Let's begin with the starting design, a 114-residue nanobody, and its target, a Roadblock/LAMTOR2 domain-containing protein from a Candidatus Bathyarchaeota archaeon.

The target sequence: MKQNAVTETQPLPDTPTIAVGEDNSVFTSLASTLTEIRKLKGVIGYILRSNTAAIVDLPQPETPEYAMLSAQVSDSSKGIAKQFNLTDVESVLVEGKTHKLLCISLGENKIGIFMEKTCAHAWIVKRILL

The starting binder: QVQLVETGGGLVQPGGSLRLSCTASGFTFSSFFMTWYRQAPGKQRELVAVIFTANGETNYTDSVRGRFTISRDNTKNMVYLQMNSLKPEDTAVYYCNVLFSGSWGQGTQVTVSS

Every structure and every effect on binding here was computed, not measured.

The binder sat on the target mainly through hydrophobic side chains. From CDR1, Phe32 lay against target Arg49 and Thr52 through Ala54, while Phe33 covered target Ile47, Val56, Thr63 and Ala67. CDR2 gathered around target Pro64 and Met68. From CDR3, Leu99 and Phe100 reached target Arg49 and the neighbouring helix, and framework Tyr37 hydrogen-bonded to target Asp75. Each mutant was made from the best design so far, which we'll call the parent.

## Mutant 1

Carrying Ser30→Tyr, the binder formed a far weaker predicted interaction with the target than the parent did. This CDR1 serine had no stable contact, and the mutant could not be placed reliably, so contacts don't explain the loss.

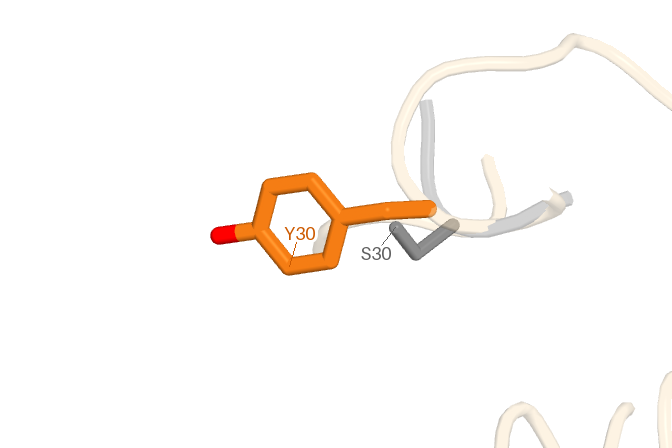
Ser30→Tyr, with the old side chain gray and the new one orange; target residues, blue in close-ups, are too distant to appear here. The close-ups each come from a single predicted structure, whose polar contacts are dashed; the text counts only contacts that most of the models share.

## Mutant 2

With Ser31→Phe, the modelled association seemed to deteriorate. Serine and phenylalanine alike only grazed target Ala54, so the ring brought bulk to CDR1 without finding a new partner. The parent stayed.

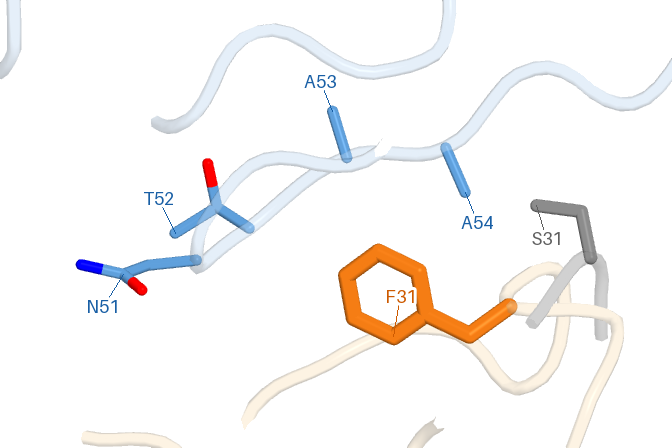
Ser31→Phe beside target Asn51, Thr52, Ala53 and Ala54.

## Mutant 3

Following Ser101→Thr, the target was predicted to be bound less well than by the parent. In CDR3, serine had brushed target Arg49 and Lys78, whereas threonine made a backbone hydrogen bond to that lysine. Notice that a new bond was no guarantee of improvement; the cost remained unexplained.

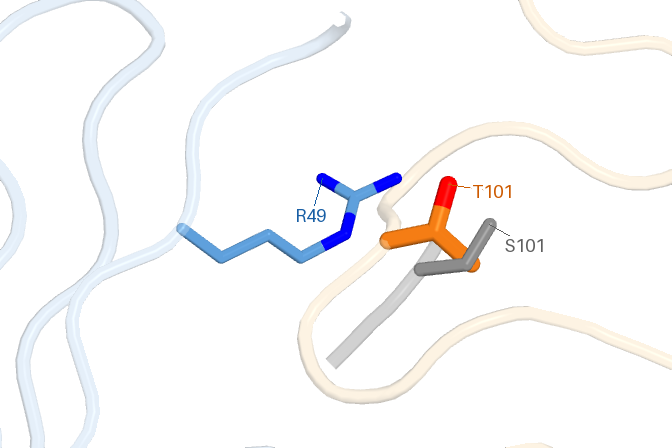
Ser101→Thr with target Arg49.

## Mutant 4

Leu99→Asp appeared, in the predictions, to render the binder far less potent at binding than the parent. Leucine had nestled against target Ile47, Ala67 and Ala71, its backbone bonded to target Arg49. The mutant had no dependable placement, plausibly because burying a charge in that greasy patch is costly.

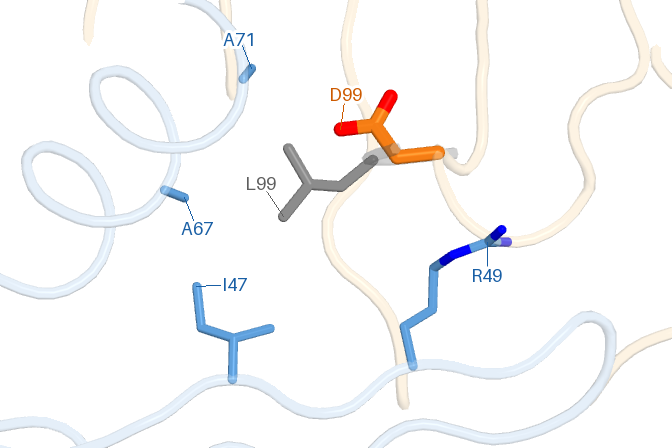
Leu99→Asp among target Ile47, Arg49, Ala67 and Ala71.

## Mutant 5

Carrying Gly102→Leu, the binder had a much weaker computed interaction than the parent. The glycine had only skimmed target Lys78, and with leucine the binder's position became uncertain. Perhaps CDR3 needed glycine's small size or backbone freedom.

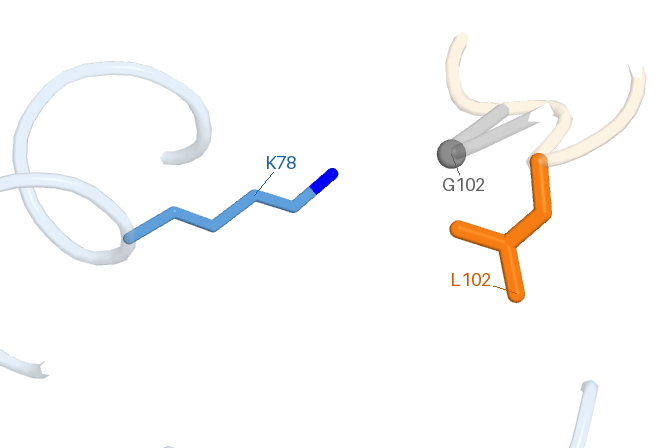
Gly102→Leu near target Lys78.

## Mutant 6

With Phe32→Tyr, the predicted association seemed to deteriorate sharply. Phenylalanine had rested against target Arg49, Thr52, Ala53 and Ala54, and tyrosine gave no convincing complex. The difference was a single hydroxyl, which may have lacked room or a hydrogen-bond partner.

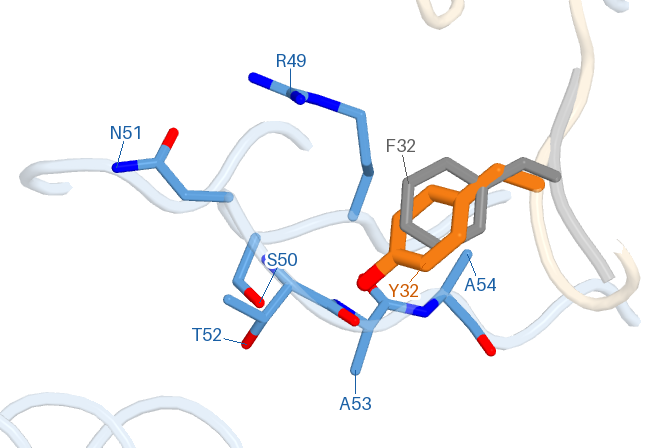
Phe32→Tyr against target Arg49 through Ala54.

## Mutant 7

Following Phe33→Ile, the target was expected to be bound far worse than by the parent. The ring had bridged the target's strand residues Ile47 and Val56 and its helical Thr63 and Ala67. The mutant found no settled orientation, suggesting that a shorter, branched hydrophobe could not span that surface.

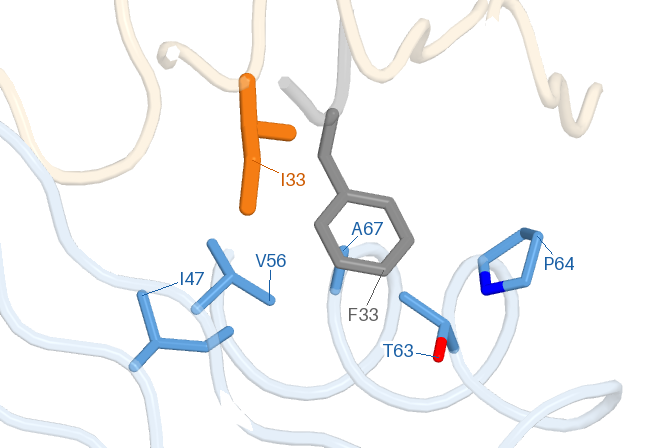
Phe33→Ile with target Ile47, Val56, Thr63, Pro64 and Ala67.

## Mutant 8

Phe100→Ile was predicted to leave the binder much less potent at binding than the parent. This CDR3 ring had leaned on target Arg49, Ser70, Ser74 and Lys110, and no trustworthy arrangement emerged without it. An aromatic face probably suited the long, positively charged side chains better than isoleucine did.

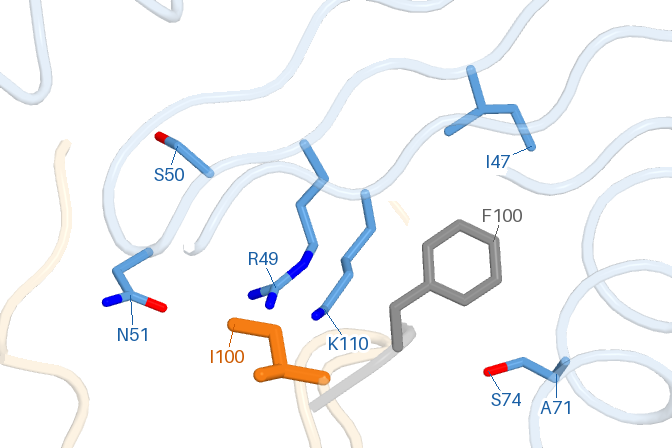
Phe100→Ile with target residues including Arg49, Ala71, Ser74 and Lys110.

## Mutant 9

Carrying Val50→Phe + Asn55→Gln, the binder formed a far weaker modelled interaction than the parent. In CDR2, valine had touched target Met68, and asparagine had hydrogen-bonded to target Gln60. The mutant's contacts were uncertain. Crowding by the ring or a misplaced amide could each have been responsible.

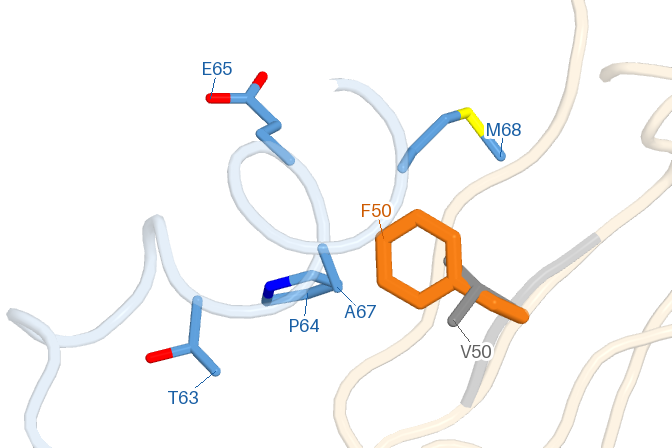
Val50→Phe near target Thr63, Pro64, Glu65, Ala67 and Met68.

## Mutant 10

With Ser31→Phe + Ser101→Thr, the computed association seemed to deteriorate severely. The serines had made only glancing contacts, the first with target Ala54 and the second with target Arg49 and Lys78. Each edit had been unfavorable alone, and together they left no reliable complex, so their costs apparently accumulated. The starting design was still the parent.

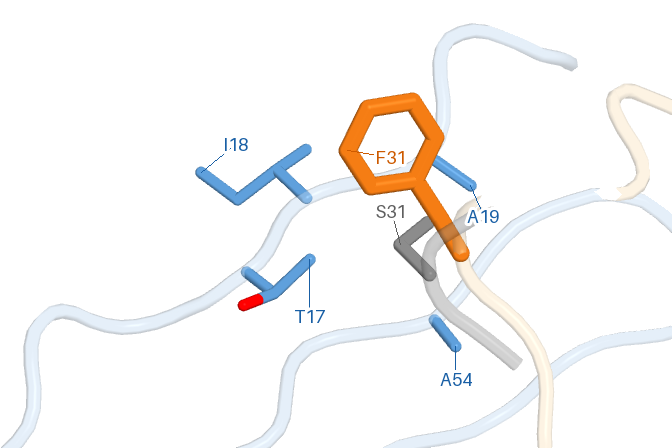
Ser31→Phe with target Thr17, Ile18, Ala19 and Ala54.

## Mutant 11

Following Ser31→Phe + Leu99→Asn, the target was predicted to be bound better than by the parent, and this mutant became the new parent. The binder shifted. Its residue 31 traded a faint contact with target Ala54 for one with target Glu8, while its residue 99 left target Ile47, Ala67 and Ala71 to lie against Ala54.

Binder Phe100 now gained target Ala67 and Met68, and framework Leu47 gained target Gln72. In exchange, binder Phe32 lost target Thr52 and Ala53, and binder Tyr37 lost its bond to target Asp75. Since Ser31→Phe alone had hurt, the asparagine probably mattered, by itself or in partnership. A small neutral amide may have let Phe100 settle onto the helix without the charge penalty of aspartate.

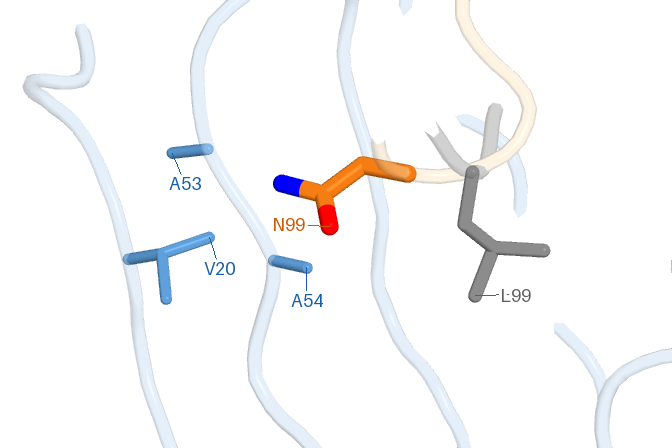
Leu99→Asn beside target Val20, Ala53 and Ala54.

## Mutant 12

Thr58→Asn + Asn99→Asp appeared, by computation, to make the binder far less potent at binding than its new parent. The CDR2 threonine had hardly reached target Pro64, and the asparagine had met target Ala54; the mutant could not be positioned with confidence. Aspartate at 99 was again a suspect, though the other edit may have contributed.

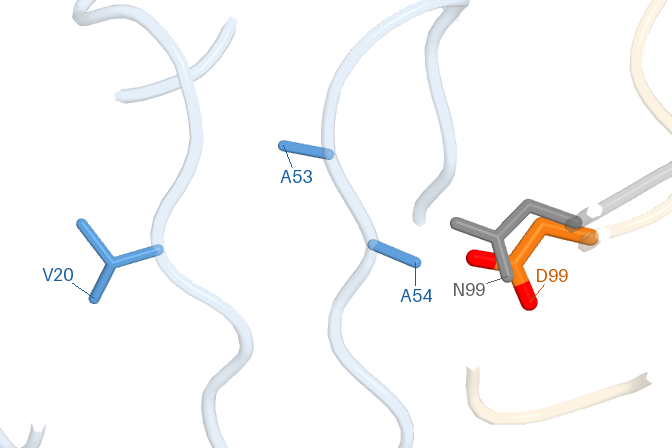
Asn99→Asp with target Val20, Ala53 and Ala54.

## Mutant 13

Carrying Ser30→Tyr, the binder formed a predicted interaction that roughly matched the parent's. Serine now contacted target Val6, whereas tyrosine brushed target Thr9, Gln10 and Pro11. As the binder moved, its Phe52 gained target Val56 and its Asn99 gained hydrogen bonds to target Arg49 and Ser50, but its Gly102 lost a backbone bond to target Asn51.

These changes seemingly cancelled, and the edit was not kept. Recall how damaging it had been in the starting design: its effect depended on the background.

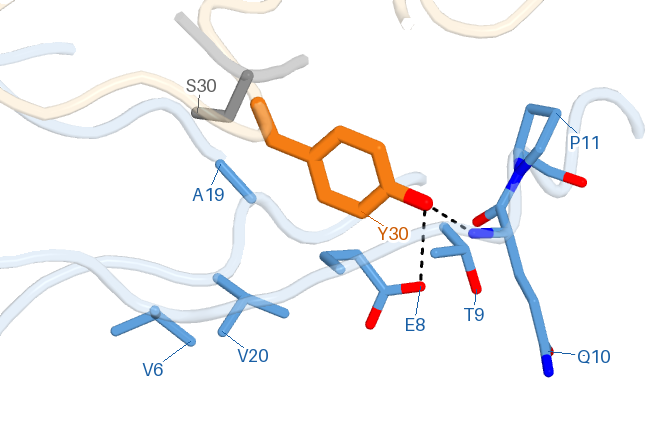
Ser30→Tyr near target residues including Val6, Thr9, Gln10 and Pro11.

## Mutant 14

With Phe31→Tyr + Phe100→Leu, the modelled association seemed to fall off steeply. Binder Phe31 had scarcely met target Glu8, but Phe100 had engaged target Arg49, Ala67, Met68 and Ala71. No credible placement remained. Losing the ring at 100 was the likelier cause, echoing the isoleucine result, although neither edit was tested alone.

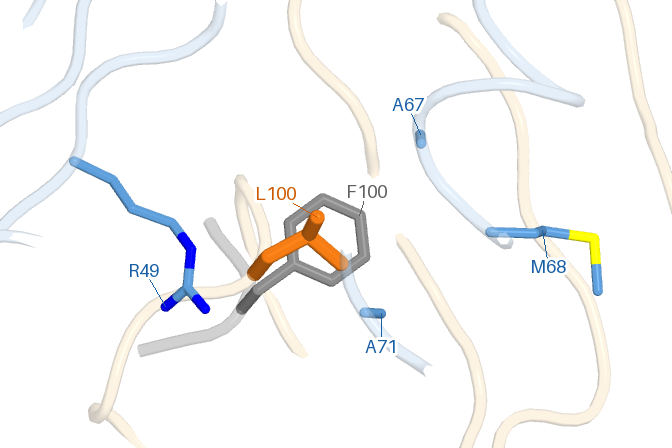
Phe100→Leu among target Arg49, Ala67, Met68 and Ala71.

## Mutant 15

Following Thr58→Trp + Asn59→Met, the target was expected to be bound worse than by the parent. Tryptophan exchanged a light touch on target Pro64 for contact with target Gln3. Methionine kept asparagine's contacts with target Glu65 and Met68 but lost Pro64.

The binder shifted, its Phe32 gaining target Thr52 and Ala53 and its Phe52 gaining target Val56. However, binder Leu47, Val50 and Gly102 lost target Gln72, Met68 and Asn51, respectively. A looser hold on the helix may have outweighed the gains.

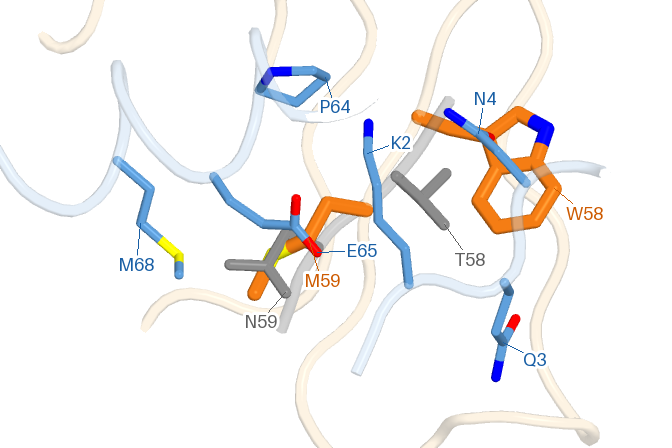
Thr58→Trp + Asn59→Met with target residues including Gln3, Pro64, Glu65 and Met68.

## Mutant 16

Phe52→Met was predicted to render the binder more potent at binding than the parent, and it was carried forward. This CDR2 ring had contacted target Ile18 and Thr63; methionine lay against target Thr63 and Pro64. The binder shifted, and its Gly102 lost the backbone bond to target Asn51. A flexible hydrophobic chain may have fitted this end of the helix better than a rigid ring.

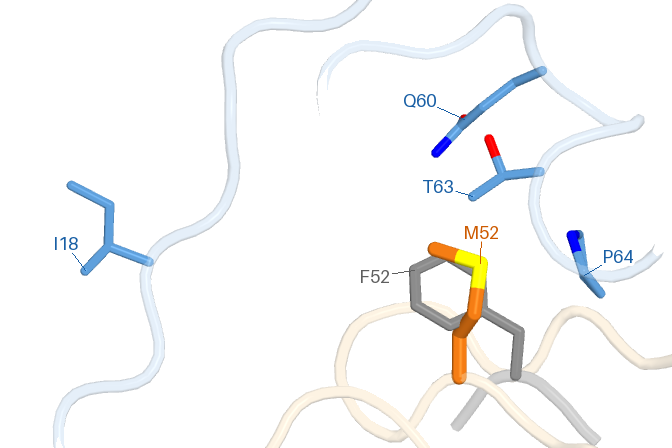
Phe52→Met beside target Ile18, Gln60, Thr63 and Pro64.

## Mutant 17

Carrying Phe29→Asn + Ser101→Thr, the binder formed a weaker computed interaction than the parent. It moved on the target, and its residue 29, previously without a lasting contact, hydrogen-bonded to the backbone of target Thr52. Binder residue 101 touched target Asn51 before and after. These contacts don't explain the decline, but threonine at 101 had hurt before, and Phe29 may have supported CDR1 from within.

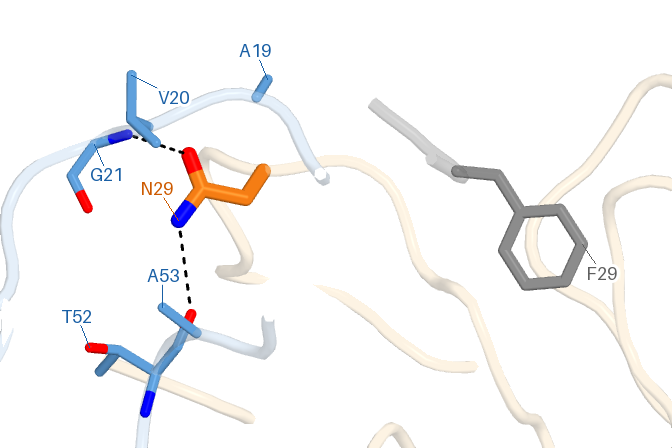
Phe29→Asn near target Ala19, Val20, Gly21, Thr52 and Ala53.

## What the predictions favored

The best design was mutant 16, carrying Ser31→Phe + Phe52→Met + Leu99→Asn. Its predicted binding was far better than the starting design's, with moderate confidence in the modelled interface.

Its sequence: QVQLVETGGGLVQPGGSLRLSCTASGFTFSFFFMTWYRQAPGKQRELVAVIMTANGETNYTDSVRGRFTISRDNTKNMVYLQMNSLKPEDTAVYYCNVNFSGSWGQGTQVTVSS

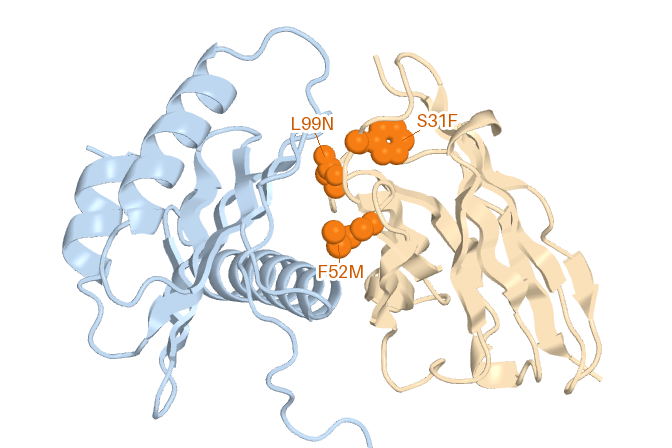
The whole final complex, with the target pale blue, the binder pale orange and the side chains from Ser31→Phe + Phe52→Met + Leu99→Asn as orange spheres.

So what did this target want? The predictions favored three binder phenylalanines: Phe32 on target Thr17, Ala54 and Val56; Phe33 between the target's strands and helix; and Phe100 across target Arg49, Ala67, Met68 and Ala71. Along the target's helix, they favored moderately sized hydrophobes, the binder's Leu47, Val50 and Met52, accompanied by its Glu57 and Asn59. At binder position 99 they favored neutral asparagine, introduced together with Phe31, which in the final design hydrogen-bonded to target Arg49 and the backbone of target Ser50 and Ala53.

On the binder, the predictions argued against aspartate at 99, tyrosine at 32, threonine at 101, leucine at 102, and branched aliphatic replacements for the rings at 33 and 100, though positions 32, 33 and 102 were probed only in the starting design. Overall, they favored keeping the central rings, with an uncharged amide at 99 and a flexible hydrophobe at 52.